# Designing a minibinder against ZraR

The target is the bacterial transcriptional regulatory protein ZraR.

Target sequence: MRFEGWRLLVIEDDPDGREVLIRIFRHYNIWVNVVKTAEEALEALRQDAYTAIVIDLALPGMDGWTFLSRLRAMHVLTPCFAITAYHSSDVAVKAIRSGFIGYMPKPIEAGAFVRELERVLAPT

Starting binder: STAELRLELRHVQRNIDYMKRMLELVRSADPARRGLYAGVDFPEIIRKLEKLKAEFEAELARREAAQ

Predicted complex (target, then binder):
């Protein structure tokens, strides 16, 4: 009920990172599709609609920066959050300027992370 | 557009608030939990994001003055 209708797409290549995110979303009863690559995420977006996307910036192959640029070129406006273990303050500014709606350093703190998603996805 | 810029302002403000909350959580945490974030300079991230917010506000003011 609290998160009714949420459909998140999460891109994380690291198995431990995926497990952490799955546990967070399971705890809150949030529906999530977790994929390993940006290419898999693009395919998932062809098949279904999502309420938000969470992507690790430092992916092998197509990285999170290139992924966002590709989505916008396809006119996909789904809100995109950036996560990373790469903690430079310049990365935070770059993420916002690139069109990510938020940047969150790893490790993810579950309560703060879900609250941030709520602030974006809740009706205003 | 001006509408897009107002949206960007909301996004950067939300992210500033998130970082401030994280900073609070980290400062109040025990030493082991605090250590998990040792490489994250939350105050510097906040400062840079507040500067970005000010840039967006200045640009919005310029656009509204030109109308």
């Amino acid at each position: 009920m609290r998160f009714e209708g949420w459909r998140l797409l999460v891109i994380e290549d690291d198995p431990d990172g995926r497990e952490v995110l799955i546990r967070i979303f399971r705890h809150y009863n949030i529906w999530v599709n977790v994929v390993k690559t940006a290419e898999e995420a693009l395919e998932a977006l062809r098949q279904d609609a999502y309420t938000a996307i969470v992507i690790d910036l430092a992916l092998p192959g197509m990285d999170g920066w290139t992924f966002l640029s590709r989505l916008r070129a396809m006119h996909v406006l789904t809100p995109c959050f950036a996560i990373t273990a790469y903690h430079s303050s310049d990365v935070a500014v770059k993420a916002i300027r690139s069109g990510f709606i938020g940047y969150m350093p790893k490790p993810i703190e579950a309560g703060a992370f879900v609250r941030e998603l709520e602030r974006v996805l809740a009706p205003t | 557009s001006t509408a897009e810029l107002r949206l960007e302002l909301r996004h950067v403000q939300r992210n500033i608030d998130y970082m401030k909350r994280m900073l609070e959580l980290v400062r109040s945490a025990d030493p082991a939990r605090r250590g998990l974030y040792a490489g994250v300079d939350f105050p510097e991230i906040i400062r840079k994001l507040e500067k970005l917010k000010a840039e967006f506000e200045a640009e919005l003011a310029r656009r509204e003055a030109a109308q």

Every structure and effect on binding described here is a computed prediction, and none has been measured.

## R21I/V40F/E44F

Our first candidate, R21I/V40F/E44F, is disfavored by the calculation. I21 removes a positive charge near target R115, and F40, in a binder loop, adds target A85 and Y86 to valine's contacts with H87 and P105. F44 still rests against target S89, but binder K48 loses its hydrogen bond there, which may offset the gains.

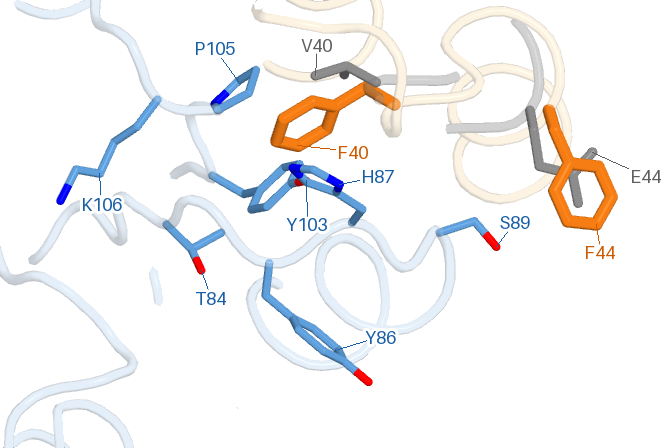
V40F and E44F near target Y86, H87, S89 and P105, with old side chains gray, new ones orange and target residues blue. Throughout, dashed lines are the polar contacts of just the one model drawn; some don't hold up in repeat predictions, and the text doesn't count them.

## R21K/L36A/L52V

The swaps R21K/L36A/L52V are expected to reduce affinity. K21 makes no stable contact, and position 36 only grazes target P107 either way. On helix 3, L52 lies against target V93, I96 and R97, whereas the shorter valine misses I96. Thinner coverage of this largely hydrophobic patch is a plausible cause.

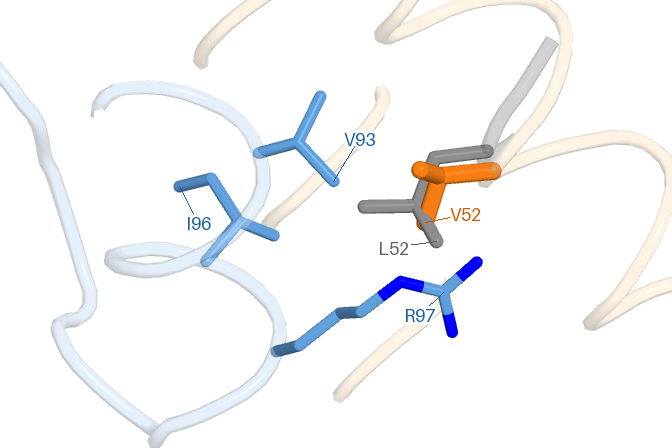
L52V beside target V93, I96 and R97.

## Y18N/E55L/F56L

The calculation strongly disfavors Y18N/E55L/F56L. On helix 1, the ring of Y18 spans target M104, A112 and E116, and the small, polar asparagine keeps only E116. L55 gives up a salt bridge to target R97, and L56 loses phenylalanine's contact with target I96. Losing both rings probably matters, though we cannot separate the swaps.

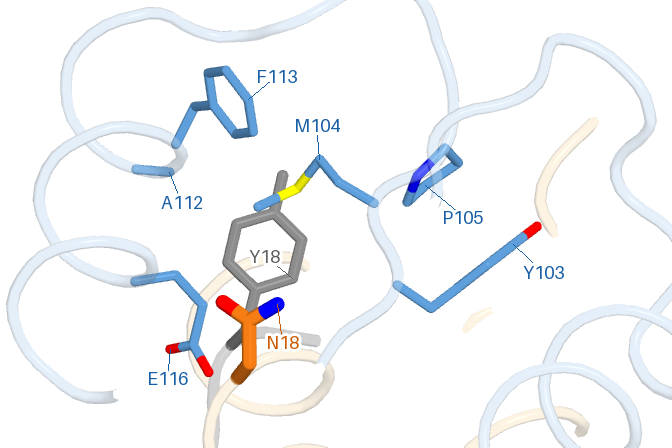
Y18N among target M104, A112 and E116.

## R14Q/E44R/L49K

With R14Q/E44R/L49K, affinity is expected to fall, and the binder adopts a different pose. Position 14 leaves target E116, R119 and V120, while position 44 leaves S89. L49 had nestled against target A92 and V93; lysine instead pairs with target D14 and D16. A charge may be unwelcome on the original nonpolar patch.

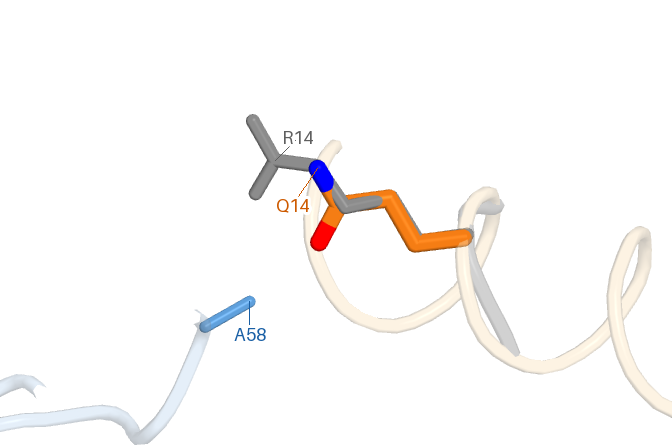
R14Q near target A58, with the old binder laid onto the new pose.

## R14A/K48R/E55A

Next comes R14A/K48R/E55A, which leaves predicted affinity about the same. A14 keeps target R119 but loses E116 and V120, and A55 drops the salt bridge to target R97. R48 preserves lysine's bonds to target S89 and D90 and also reaches V93. Either R14 and E55 contribute little, or R48 compensates.

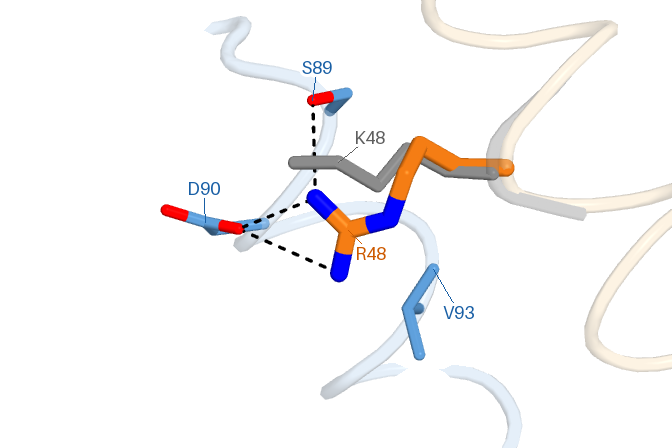
K48R beside target S89, D90 and V93.

## R14Q/N15T/K48E

The candidate R14Q/N15T/K48E is favored by the calculation and becomes the parent sequence. Q14 stays against target R119 and V120, possibly sparing some repulsion between arginines. T15 keeps target I96 but loses G102 and a hydrogen bond to the Y103 backbone. E48 still touches target S89, without lysine's hydrogen bond or its salt bridge to D90. The contacts, mostly losses, do not explain the gain.

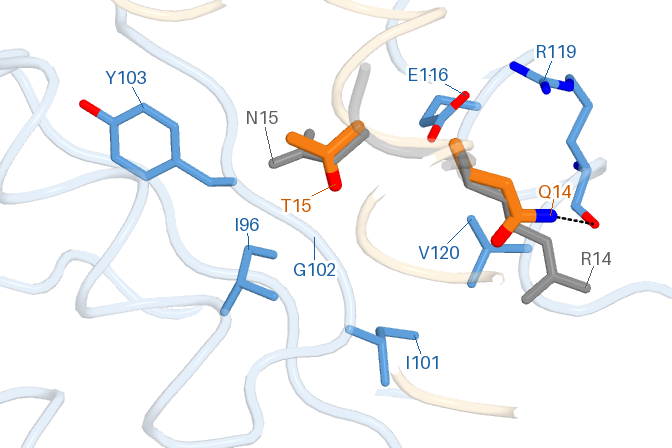
R14Q and N15T near target I96, Y103, R119 and V120.

## Q14H/L25E/L52F

A large drop in affinity is expected for Q14H/L25E/L52F. H14 holds target V120 but lets go of R119. L25 had leaned on target E109; glutamate puts a like charge beside it, while gaining a salt bridge to R115. F52 touches the same residues as leucine. Repulsion or a poorly fitting ring could be responsible.

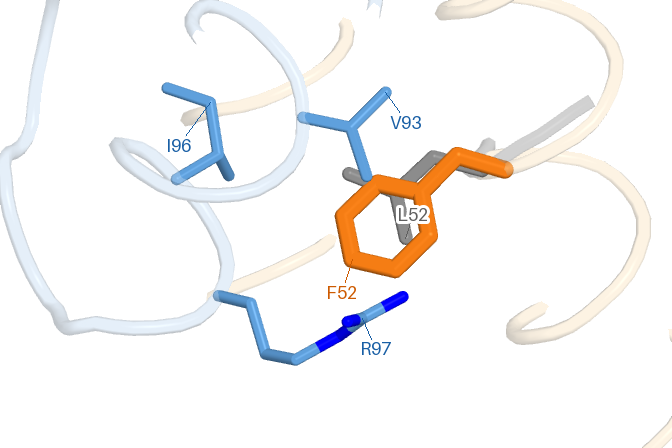
L52F against target V93, I96 and R97.

## E8L

E8L alone is expected to enhance affinity, so it joins the parent sequence. On helix 1, glutamate had no lasting target contact, and leucine just brushes target I96. So light a contact explains little, but a nonpolar side chain may suit the edge of this patch, and leucine also tends to stabilize helices.

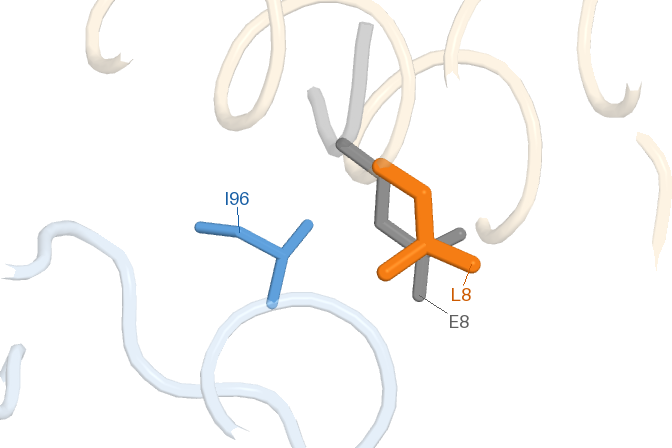
E8L near target I96.

## H11F/E48V/L49V

Now take H11F/E48V/L49V, which the calculation disfavors by a wide margin. F11 and V48 keep their predecessors' partners, target I101 and S89. V49 trades target A92 and V93 for I96, and binder L52 slips off target R97. Valine is shorter than leucine and less comfortable in a helix, so helix 3 may seat poorly.

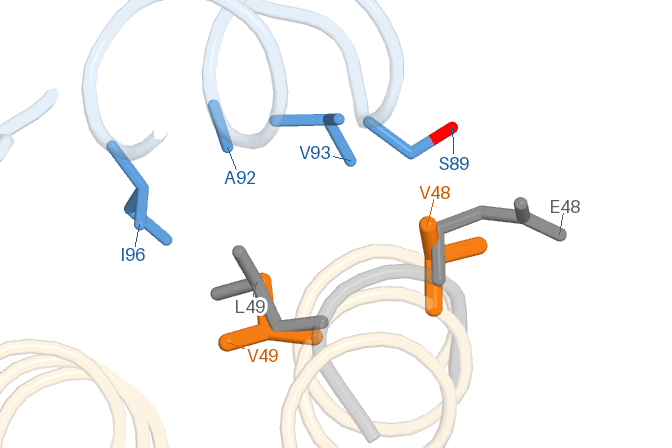
L49V and E48V facing target S89, A92, V93 and I96.

## R33K/Y37F/L52F

Predicted affinity declines with R33K/Y37F/L52F. On helix 2, K33 maintains the salt bridge to target E109. F37 touches target P107 and E109 but, lacking a hydroxyl, loses the hydrogen bond to the P107 backbone. F52 again adds no partners, and binder E55 loses its bridge to target R97. The missing bonds or the bulkier ring could account for this.

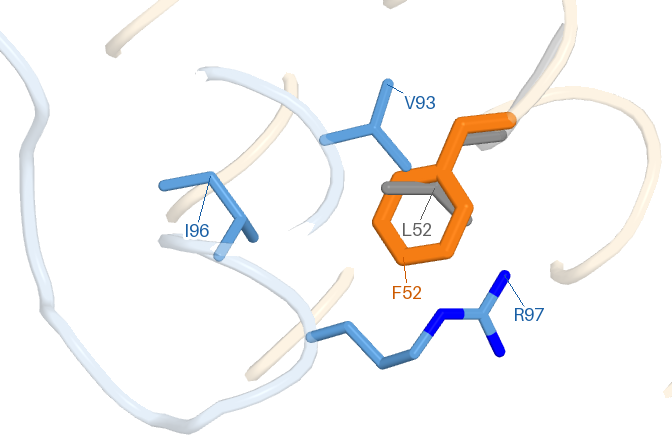
L52F alongside target V93, I96 and R97.

## G39A

The single swap G39A is essentially neutral in the calculation and is not kept. The backbone of this loop glycine forms a hydrogen bond to target H87, whereas alanine makes only glancing contact. That bond appears dispensable.

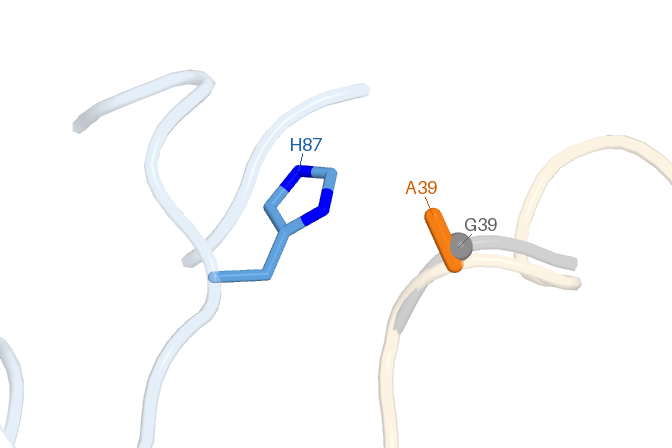
G39A next to target H87.

## L36F/I45L/E48Q

The calculation disfavors L36F/I45L/E48Q. F36 still only skims target P107, and L45 and Q48 remain against target S89. The losses are elsewhere: binder Y37 and E44 give up hydrogen bonds to target P107 and S89, and binder L49 leaves target V93. These swaps may disturb how their neighbors sit.

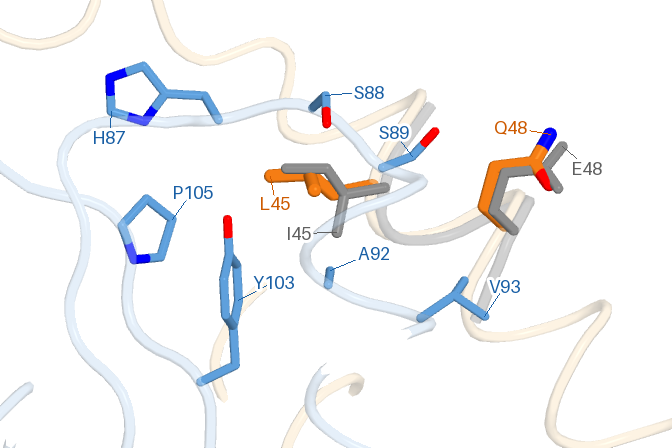
I45L and E48Q near target S89, A92 and V93.

## Y37W

Y37W makes little difference to expected affinity, and tyrosine stays. Tryptophan, which can also donate a hydrogen bond, preserves both the packing and the backbone bond at target P107. It reaches target E109 too, with no evident benefit.

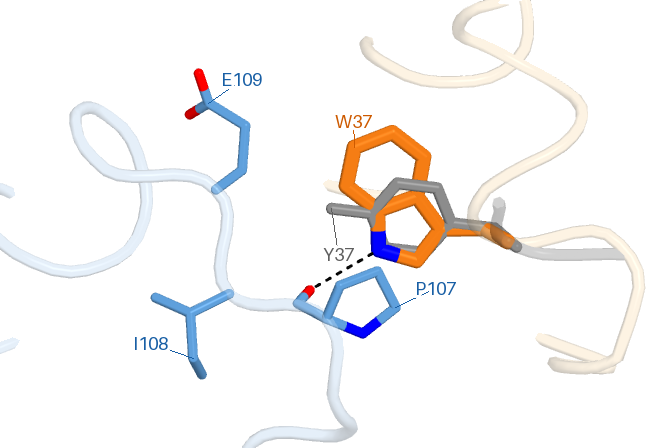
Y37W beside target P107 and E109.

## Q14W/V40H/L49Y

For Q14W/V40H/L49Y, the calculation is strongly unfavorable and cannot place the binder reliably. In the parent sequence, Q14 meets target R119 and V120, V40 meets H87 and P105, and L49 meets A92 and V93. Larger rings may crowd these sites, but we have no trustworthy new contacts to check.

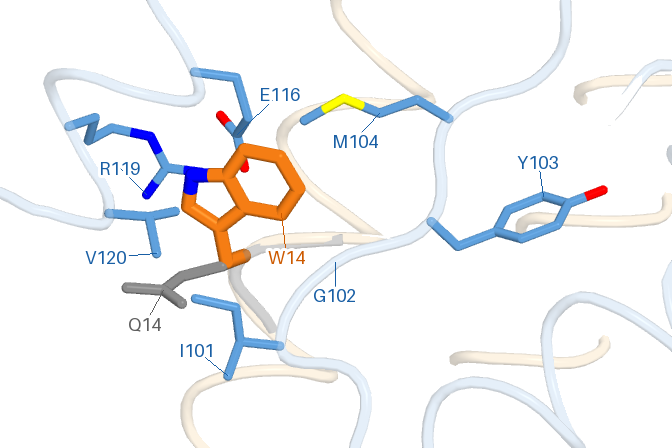
Q14W near target E116, R119 and V120, with the variant laid onto the earlier design's pose.

## R10F/H11A/L36R

R10F/H11A/L36R is expected to enhance affinity, giving us a new parent sequence. R10 had no settled partner, whereas F10 lies against target I101 and V120. A11 keeps target I101 and adds I96, and R36, like leucine, hardly meets target P107. Binder L7 also reaches target I101, and binder Q14 gains a hydrogen bond to target R119. Fuller hydrophobic coverage by helix 1 is a likely reason, though no swap is isolated.

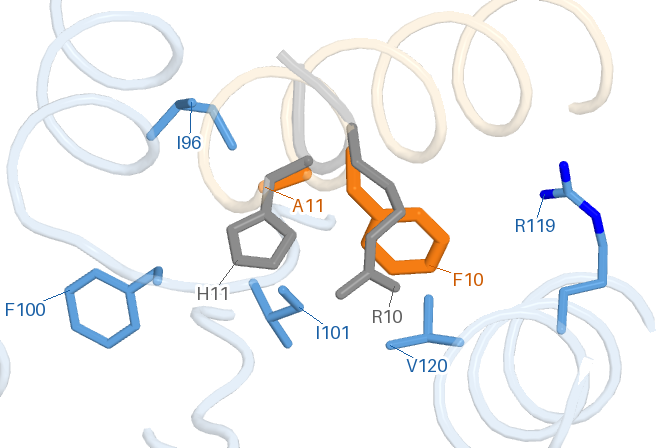
H11A and R10F near target I96, I101 and V120.

## Y18F

With Y18F, predicted affinity is roughly unchanged, so the parent sequence stands. Phenylalanine covers target M104, A112 and E116 just as tyrosine does, suggesting that the hydroxyl is optional. Binder R21 gains a salt bridge to target E116, while binder L7, A11 and Q14 lose interactions.

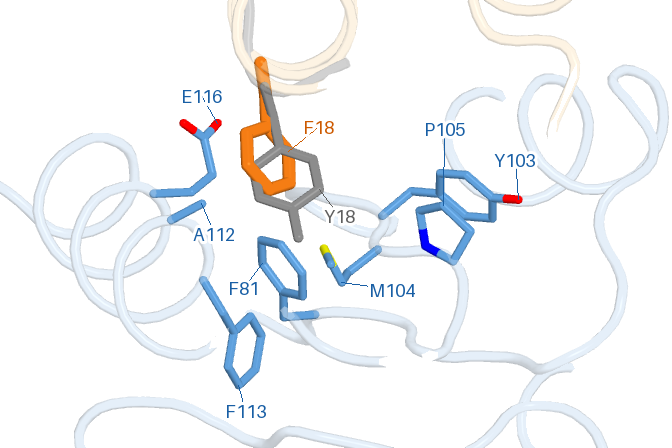
Y18F among target M104, A112 and E116.

## The resulting design and what ZraR wants

The best design carries E8L/R10F/H11A/R14Q/N15T/L36R/K48E. The calculation favors it by a wide margin over the start and models its interface confidently.

Final binder: STAELRLLLFAVQQTIDYMKRMLELVRSADPARRGRYAGVDFPEIIRELEKLKAEFEAELARREAAQ

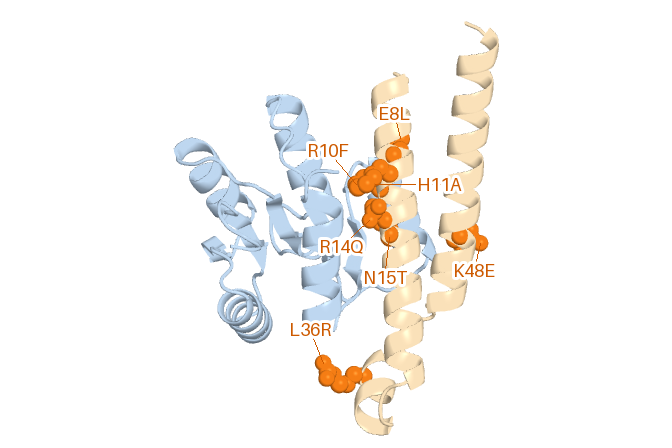
The whole final complex, with the target pale blue, the binder pale orange and side chains that differ from the start as orange spheres.

The predictions favor broad nonpolar coverage of target I96, I101 and V120 by helix 1. Binder L7, F10, A11, V12 and T15 supply it, with L8 at the edge and a polar Q14 beside target R119. At binder position 18, either tyrosine or phenylalanine serves over target M104 and A112.

On helix 2, they support an aromatic hydrogen bond donor at position 37, facing target P107. In the loop they retain V40 against target H87 and P105, and on helix 3, L49 and L52 over target A92, V93 and I96.

They discourage shortening or enlarging those two leucines, placing a charge at 49, losing the ring at 18, or setting an acid beside target E109, although each warning comes from combined swaps. Extra contacts alone do not ensure higher predicted affinity, and some polar bonds, such as those of binder N15, G39 and K48, appear expendable.